# Reshaping a nanobody against a Pseudonocardiaceae ester cyclase

The target is an ester cyclase from Pseudonocardiaceae, or possibly one domain of it: MSEENIELVRFVTEEGLNKGNLGFINDVFADDYEVHTAGLQLPKGPTAFKMAVEFWKRAFPDFTCGIQEMFAAGDLVGLRFRTTGTHTGPLMWMPPTHGTFVVEGVDLHRVRDGKVTESWISDDFPRILFELGIVEEPKPPVGAGGPPQGVAIPEAKAS

The starting binder is a nanobody, numbered sequentially along its chain: QVQLQESGGGLVQAGGSLRLSCAASGSLNSKSVMGWYRQAPGKQRELVAAITYRRRTYYANSVKGRFTISRDNAANTVYLQMNSLKPEDTAVYYCNVRPGVGYPDSEEYWGQGTQVTVSS

Structure prediction before any mutation:
Amino acid sequence: MSEENIELVRFVTEEGLNKGNLGFINDVFADDYEVHTAGLQLPKGPTAFKMAVEFWKRAFPDFTCGIQEMFAAGDLVGLRFRTTGTHTGPLMWMPPTHGTFVVEGVDLHRVRDGKVTESWISDDFPRILFELGIVEEPKPPVGAGGPPQGVAIPEAKAS
Amino acid sequence: QVQLQESGGGLVQAGGSLRLSCAASGSLNSKSVMGWYRQAPGKQRELVAAITYRRRTYYANSVKGRFTISRDNAANTVYLQMNSLKPEDTAVYYCNVRPGVGYPDSEEYWGQGTQVTVSS
């Protein structure tokens, strides 16, 4: 059950996303499949997965989602991955930069009755834009007498 | 380290049937996936069907309802029953195995291919 759910998500990732083979999607995605990803409105059902694959492969024909870790808990499958690609096609309205990226991300998938019913996608898209040079990465402010910008080391000493 | 041998291809008239088989040498475990891909001249290699150790099946839409994949876990052999064949099914068919070892990525092995030709 949990092992079978992990195998399904691995198959979808490797065959669908990495190889671009979409001929099986009606067998593995529920008719009411929902995808949760920031900034995109996707239809319900297997078409959502097709559109996501086409989005990535249009801009990055060599796009690869390298699976790093997987686990299951009940009907949920967690996936930590590292994505790579070369920007040789258009990304929405943005022309190719010919840059490359290597970024990490996490996804969560719900699997019921042998089908993916819901996905929460966190693909770190802003990091991709920074690595391609499309958007300049914000730099931490350099304050007088303050420490260098560190995540979650904000105001302990000020309090 | 896994060797694959396909058999069962050939020439058949449209509407006919063929049965492909592929025997794997080497160790396959309970995470293994066996399958068939095909490649027509000038086209990309595409998945036709895959089957897990627990016999979960996956089919390309173009063959669903006409092709049936099965496996014999004791013999490490995968079969593809191809019915109602169409000229569009003409291709070299490749056996594919992921033996279920090598986390995080499993190694992937390919057979040499067997020609299937469907005449109209």
């Amino acid at each position: 059950m949990s092992e079978e759910n992990i195998e399904l998500v691995r198959f979808v990732t490797e065959e669908g996303l990495n190889k671009g083979n979409l001929g099986f999607i009606n067998d593995v995605f529920a008719d009411d499949y929902e995808v949760h990803t920031a900034g995109l409105q996707l239809p319900k059902g297997p078409t959502a997965f097709k559109m996501a694959v086409e989005f990535w492969k249009r801009a990055f024909p060599d796009f690869t989602c390298g699976i790093q870790e997987m686990f299951a808990a009940g009907d949920l499958v967690g996936l930590r991955f590292r994505t790579t690609g070369t920007h040789t096609g258009p990304l929405m309205w943005m022309p190719p930069t010919h840059g490359t990226f290597v970024v990490e991300g996490v996804d969560l998938h719900r699997v019921r009755d042998g089908k993916v019913t819901e996905s929460w996608i966190s693909d770190d898209f802003p990091r991709i834009l920074f690595e391609l040079g499309i958007v300049e990465e914000p730099k931490p402010p350099v304050g007088a007498g303050g420490p260098p910008q560190g995540v979650a080391i904000p105001e302990a000493k000020a309090s | 380290q896994v060797q694959l041998q396909e058999s069962g291809g050939g020439l058949v008239q449209a509407g006919g049937s063929l049965r492909l088989s592929c025997a794997a040498s080497g160790s396959l475990n309970s995470k293994s996936v066996m399958g068939w891909y095909r490649q027509a001249p000038g086209k990309q290699r595409e998945l036709v069907a895959a089957i897990t150790y627990r016999r979960r099946t996956y089919y390309a839409n173009s063959v669903k309802g006409r092709f049936t994949i099965s496996r014999d876990n004791a013999a490490n052999t995968v079969y593809l029953q191809m019915n109602s064949l169409k000229p569009e099914d003409t291709a070299v068919y490749y056996c594919n195995v992921r033996p279920g070892v090598g986390y995080p990525d499993s190694e992937e092995y390919w057979g040499q291919g067997t020609q299937v030709t469907v005449s109209s």

Every structure and effect described here is a computed prediction, with no experiment to confirm it.

## Candidate 1

Where does predicted binding stand with arginine in place of the binder's Thr52, histidine in place of Tyr59 and asparagine in place of Asp105? Behind the starting design, which remains the baseline.

In CDR2, Thr52 only brushes the target's Glu7, and Tyr59 its Gly23, Phe24 and Asp27. Asp105, in CDR3, has no consistent partner. The candidate finds no reliable pose, and these faint contacts don't explain why.

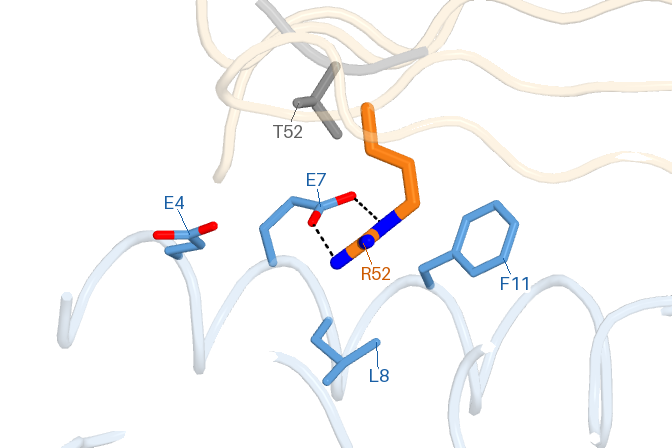
Arginine in place of Thr52 near the target's Glu4, Glu7, Leu8 and Phe11, with the old side chain gray, the new one orange and target residues blue. Each close-up shows one of several predicted models, with close polar atoms joined by dashes; the description keeps to bonds found in a majority of the models.

## Candidate 2

Which way does modelled binding move with histidine in place of Tyr58 and arginine in place of Tyr103? Sharply downward, so the baseline stays.

Tyr58, in CDR2, rests on a hydrophobic patch formed by the target's Leu8, Phe11 and Val28, while Tyr103, in CDR3, only grazes the target. The new pose is uncertain. A smaller, more polar histidine may suit that patch poorly, though either swap could be responsible.

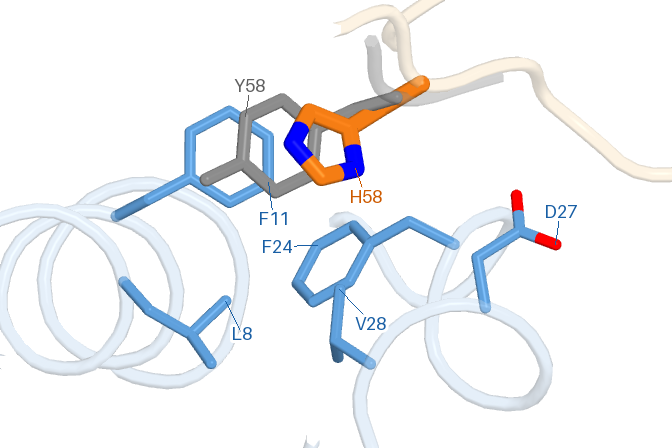
Histidine in place of Tyr58, with the target's Leu8, Phe11, Phe24, Asp27 and Val28.

## Candidate 3

Could aspartate in place of Tyr58 and asparagine in place of Arg98 give a tighter predicted hold? No, a much looser one, and both are dropped.

Aspartate brings a charge to the target's oily patch, and asparagine cannot reproduce the salt bridge from CDR3's Arg98 to the target's Glu15. No dependable pose emerges, and both changes are plausible causes.

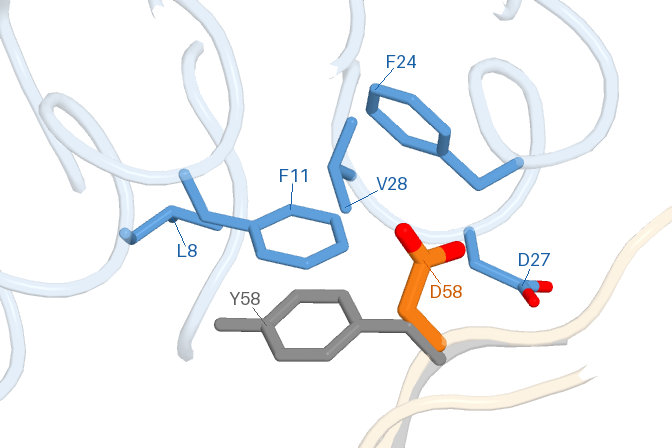
Aspartate in place of Tyr58, overlaid on the earlier pose beside the target's Leu8, Phe11, Phe24, Asp27 and Val28.

## Candidate 4

Does aspartate in place of Tyr103 leave computed binding unchanged? No, it goes up, and this becomes the baseline.

The tyrosine skims the target's Arg10, Gln68, Glu69 and Met70, whereas the aspartate makes no lasting contact. Elsewhere, the binder's Lys31 comes close to the target's Arg10, an unpromising pairing of like charges. The contacts don't account for the gain, but the ring appears dispensable.

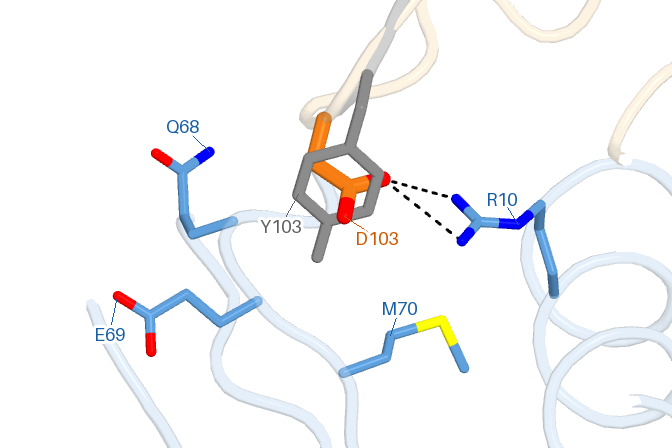
Aspartate in place of Tyr103, with the target's Arg10, Gln68, Glu69 and Met70.

## Candidate 5

Is predicted binding enhanced by arginine in place of Ala50 and threonine in place of Arg98? No, it is diminished, and neither is kept.

Ala50, in CDR2, sits against the target's Phe11, which the long, charged arginine hardly reaches. Thr98 ends a like-charge encounter with the target's Lys19 but finds no partner.

The pose also shifts. The binder's Arg54 gains a salt bridge to the target's Glu3, but its Tyr37 and Arg56 lose hydrogen bonds to Lys19 and Gly114, and its Leu47 leaves Glu15. Perhaps arginine is too bulky for position 50, although it isn't tested alone.

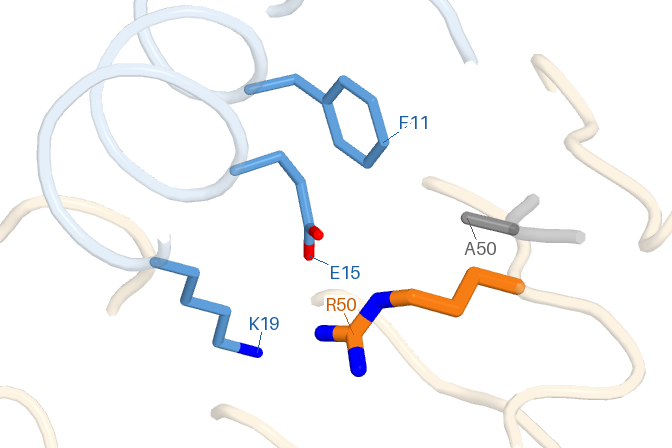
Arginine in place of Ala50, with the target's Phe11, Glu15 and Lys19.

## Candidate 6

How does methionine in place of Ser30 compare in modelled binding? It falls behind the baseline and is set aside.

At this CDR1 position, both side chains merely graze the target's Glu7, so the added hydrophobic length seems to buy nothing. The binder's Val101 newly leans on the target's Arg10, which leaves the decline unexplained.

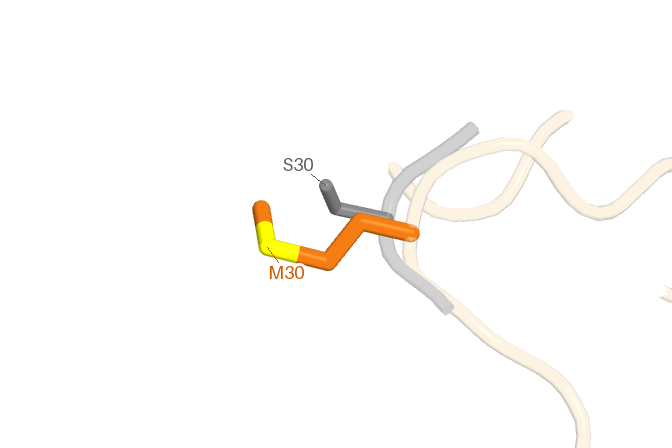
Methionine in place of Ser30, with no target residue near enough to draw.

## Candidate 7

In which direction does leucine in place of Tyr58 take predicted binding? Steeply down, so the tyrosine stays.

Leucine keeps the contact with the target's Phe11 but loses Leu8 and Val28. This lone swap suggests that hydrophobicity is not enough: the patch seems to need the reach and broad face of the tyrosine ring. That reading also fits the earlier histidine and aspartate candidates.

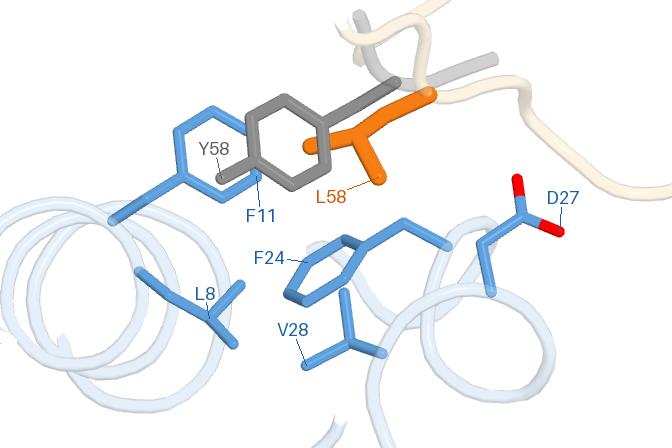
Leucine in place of Tyr58, with the target's Leu8, Phe11, Phe24, Asp27 and Val28.

## Candidate 8

Could tyrosine in place of Arg56, tryptophan in place of Asp103 and threonine in place of Pro104 tighten the computed grip? No, it loosens greatly, and the baseline holds.

Arg56, in CDR2, hydrogen-bonds to the target's backbone at Asp27 and Gly114, a job suited to its long, donor-rich side chain. Asp103 has no regular partner, and Pro104 just brushes the target's Ile67. With no trustworthy pose, losing the arginine is only one suspect, alongside the remodelled CDR3.

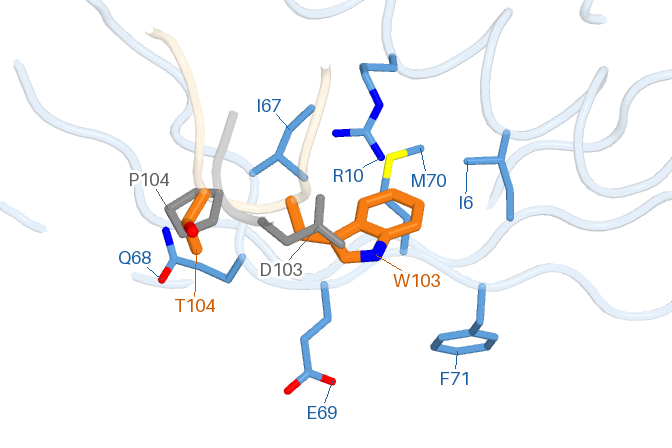
Tryptophan in place of Asp103 and threonine in place of Pro104, overlaid on the earlier pose near the target's Ile6, Arg10 and Ile67 through Phe71.

## Candidate 9

Does predicted binding stay the same with leucine in place of Val33? No, it goes down, and the valine remains.

Both versions of this CDR1 residue press on the target's Phe11, but with leucine the binder's Ala50 loses its own contact with that ring. New contacts from the binder's Arg54 to Glu3 and its Val101 to Arg10 apparently don't compensate. The larger side chain may crowd a snug fit.

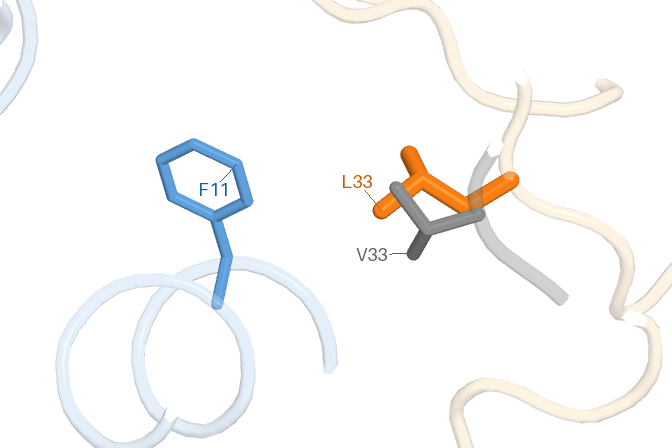
Leucine in place of Val33, beside the target's Phe11.

## Candidate 10

Do asparagine in place of Ser30 and glycine in place of Arg54 enhance modelled binding? No, it is greatly diminished, so both are discarded.

Ser30 hardly meets the target, but Arg54, in CDR2, lies against the target's Glu4 and Glu7 and forms a salt bridge with the latter. Glycine offers this acidic helix neither charge nor surface. That is the likelier cause, though the swaps come together and the resulting pose is unreliable.

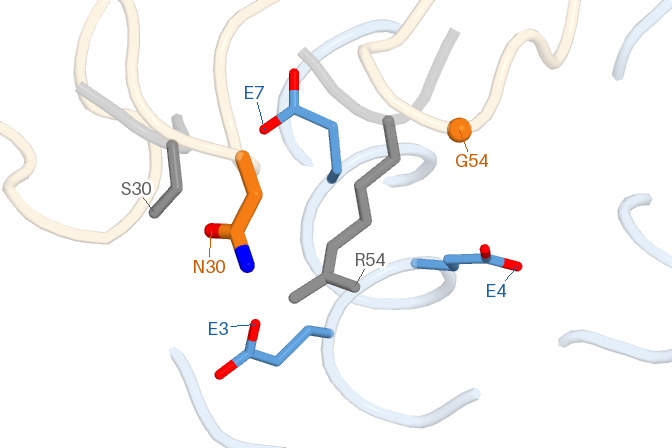
Glycine in place of Arg54 and asparagine in place of Ser30, with the target's Glu3, Glu4 and Glu7.

## Candidate 11

Where does proline in place of Tyr59 leave predicted binding? Ahead of the baseline, so it is carried forward with Asp103.

In the baseline, Tyr59 makes a backbone hydrogen bond to the target's Asp27. Proline gives that up and only skims Gly23, Phe24 and Asp27, so direct contacts don't explain the gain. Its rigid ring might steady the backbone next to Tyr58.

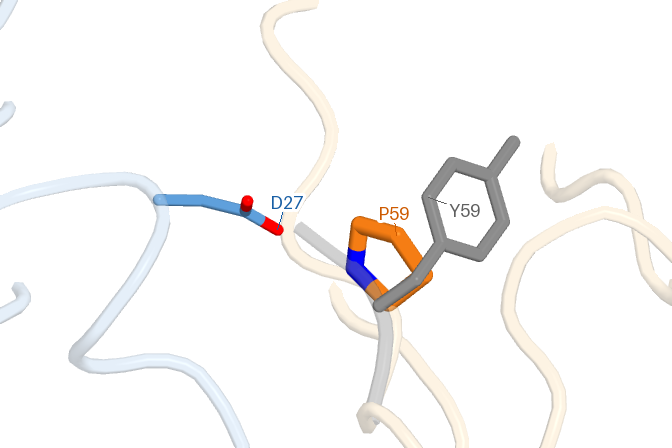
Proline in place of Tyr59, beside the target's Asp27.

## Candidate 12

Which way does computed binding go with glutamine in place of Arg56, glycine in place of Tyr58 and alanine in place of Arg98? Far downward, leaving the baseline as it is.

All three are well engaged. Arg56 hydrogen-bonds to the target's Gly114 backbone, Tyr58 now covers Phe24 as well as Leu8, Phe11 and Val28, and Arg98 forms a salt bridge with Glu14. Without them no convincing pose appears, and their separate shares of the loss are unknown.

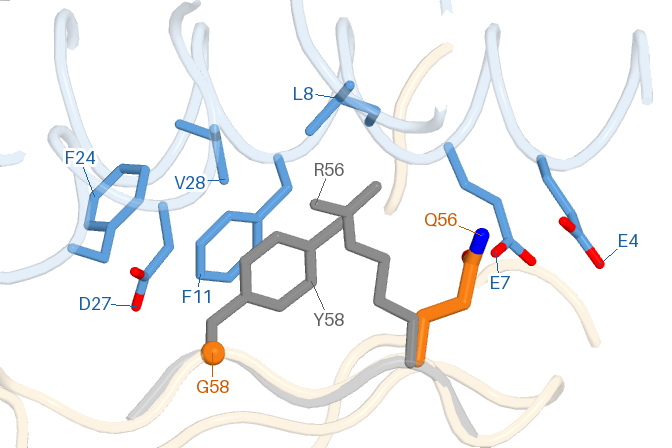
Glycine in place of Tyr58 and glutamine in place of Arg56, overlaid on the earlier pose near target residues including Leu8, Phe11, Phe24 and Val28.

## Candidate 13

Might arginine in place of Asn96, leucine in place of Arg98 and tryptophan in place of Asp105 strengthen the predicted hold? No, it is far weaker, and none is kept.

In CDR3, Asn96 grazes the target's Lys19 and Asp105 has no stable contact. The swaps could bring a positive charge near that lysine, and they remove Arg98's salt bridge to Glu14. Either might hurt, as might the bulky tryptophan, but the pose is too uncertain to tell.

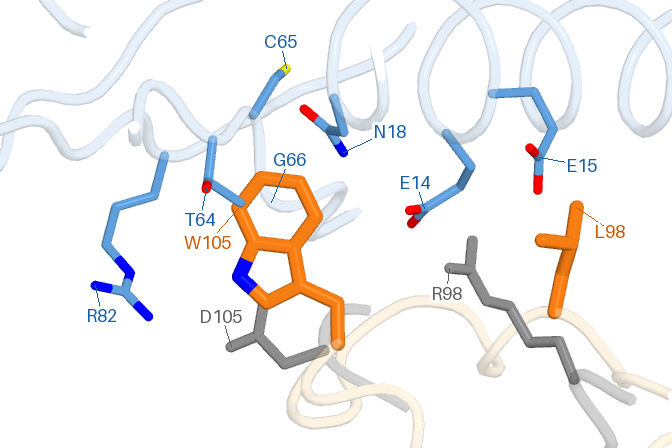
Leucine in place of Arg98 and tryptophan in place of Asp105, with target residues including Glu14, Glu15, Asn18 and Arg82.

## Candidate 14

Is modelled binding unchanged by glutamate in place of Gly102 and arginine in place of Pro104? No, it rises, and both join the baseline.

Neither residue at position 102 touches the target consistently here. Pro104 rests on the target's Gln68, while the arginine only brushes Ile67 on the same strand. These contacts offer no explanation, though replacing a glycine and a proline could change the shapes CDR3 prefers.

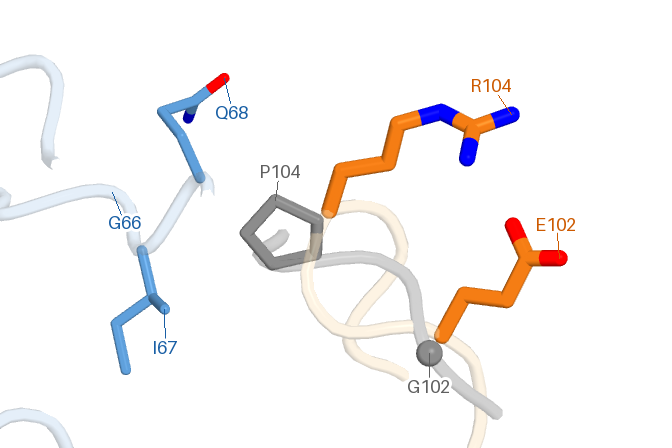
Arginine in place of Pro104 and glutamate in place of Gly102, with the target's Gly66, Ile67 and Gln68.

## Candidate 15

Is predicted binding enhanced by glutamate in place of Thr52, lysine in place of Pro99 and tyrosine in place of Val101? Yes, and all three are carried forward.

Thr52's hydrogen bond to the target's Glu7 gives way to a like-charge pairing, and position 99 stays out of steady contact. However, Tyr101 makes a backbone hydrogen bond to the target's Arg10, where the valine had no lasting contact.

Three binder arginines also gain partners: Arg54 forms a salt bridge with Glu3, Arg56 lies against Leu8 and Arg98 against Phe11. These additions may outweigh the repulsion, but no single swap can take the credit.

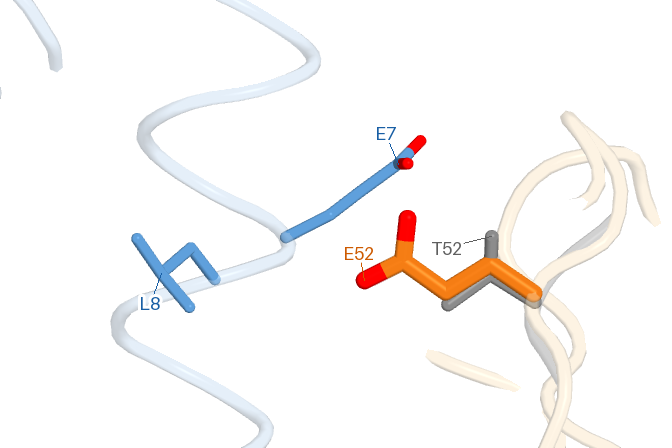
Glutamate in place of Thr52, with the target's Glu7 and Leu8.

## Candidate 16

Where does computed binding stand with serine in place of Asn29 and glycine in place of Arg55? About level with the baseline, which is retained.

Neither position, in CDR1 and CDR2 respectively, engages the target consistently before or after. Unlike the arginines on either side of it, Arg55 has no interface contact to lose, which probably explains the tolerance.

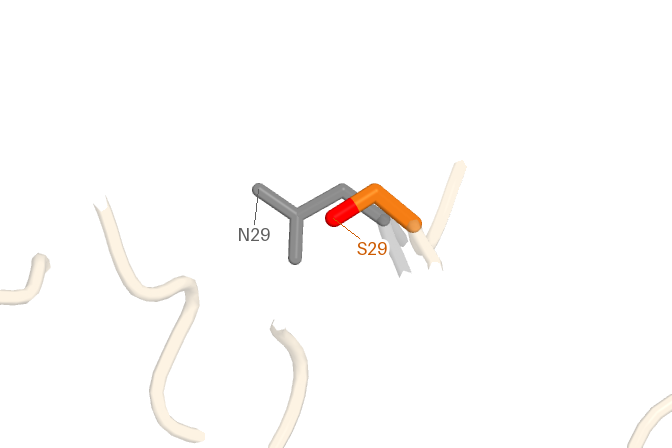
Serine in place of Asn29, with no target residue close enough to show.

## Candidate 17

How does predicted binding move with serine in place of Asn29 and isoleucine in place of Lys31? Strongly downward, so the baseline stands.

Position 29 again has no regular partner. Lys31, in CDR1, lightly touches the target's Glu7 and Arg10, and isoleucine loses even that. The binder's Glu52 and Arg54 settle against Glu7 and Glu4, while its Leu47 leaves Phe24.

Since Ser29 was tolerated in the previous pair, suspicion falls on Ile31. A positive charge may help near the acidic helix, though such light contacts don't explain so large a drop.

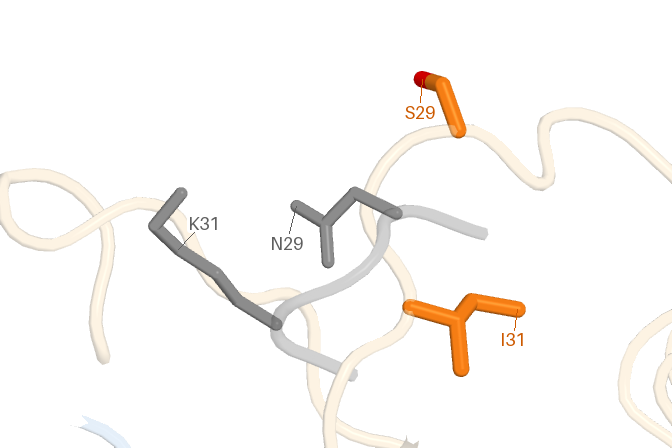
Isoleucine in place of Lys31 and serine in place of Asn29, with the old binder overlaid on the new pose and no target residue near enough to draw.

## What the predictions favor against this target

The best design is candidate 15, with a confidently modelled interface and far better predicted binding than the start. It carries Glu52, Pro59, Lys99, Tyr101, Glu102, Asp103 and Arg104: QVQLQESGGGLVQAGGSLRLSCAASGSLNSKSVMGWYRQAPGKQRELVAAIEYRRRTYPANSVKGRFTISRDNAANTVYLQMNSLKPEDTAVYYCNVRKGYEDRDSEEYWGQGTQVTVSS

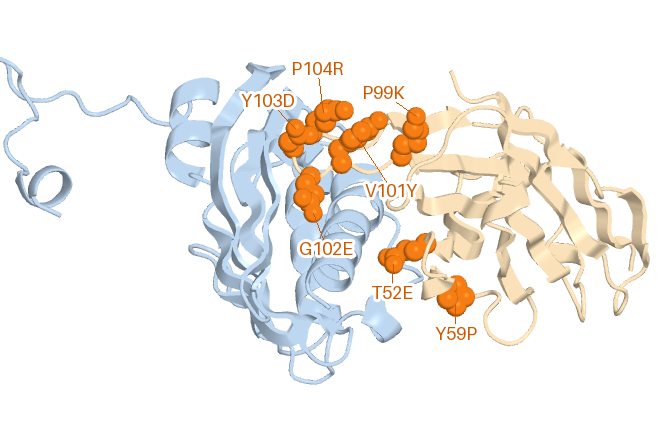
The final complex, with the target pale blue, the binder pale orange and side chains that differ from the start as orange spheres.

At the center, the predictions favor a broad aromatic side chain, Tyr58, across the target's Leu8, Phe11, Phe24 and Val28. Compact Val33 and Ala50 complete the fit around Phe11, and the framework's Leu47 lies against Glu15, Asn21 and Phe24.

Around that core, they favor complementary charges. The binder's Arg54 pairs with the target's Glu3 and Glu7, Arg98 with Glu15, Lys64 with Asp27 and Glu108 with Lys19. Hydrogen bonds run from the binder's Tyr37 to Glu15, Arg56 to the Gly114 backbone and Asn61's backbone to Gly23.

CDR3 adds further hydrogen bonds, largely involving backbone atoms: Tyr101 to the target's Arg10, Glu102 to Met70, Asp105 to Ile67 and Ser106 to Glu14. This loop's tip and position 59 look the most open to change.

The predictions argue against shrinking Tyr58, enlarging Val33 or Ala50, putting methionine at position 30, or giving up the positive charges at 31, 54, 56 and 98. The warnings about Ala50 and those charges are less certain, since they rest on swaps made in combination.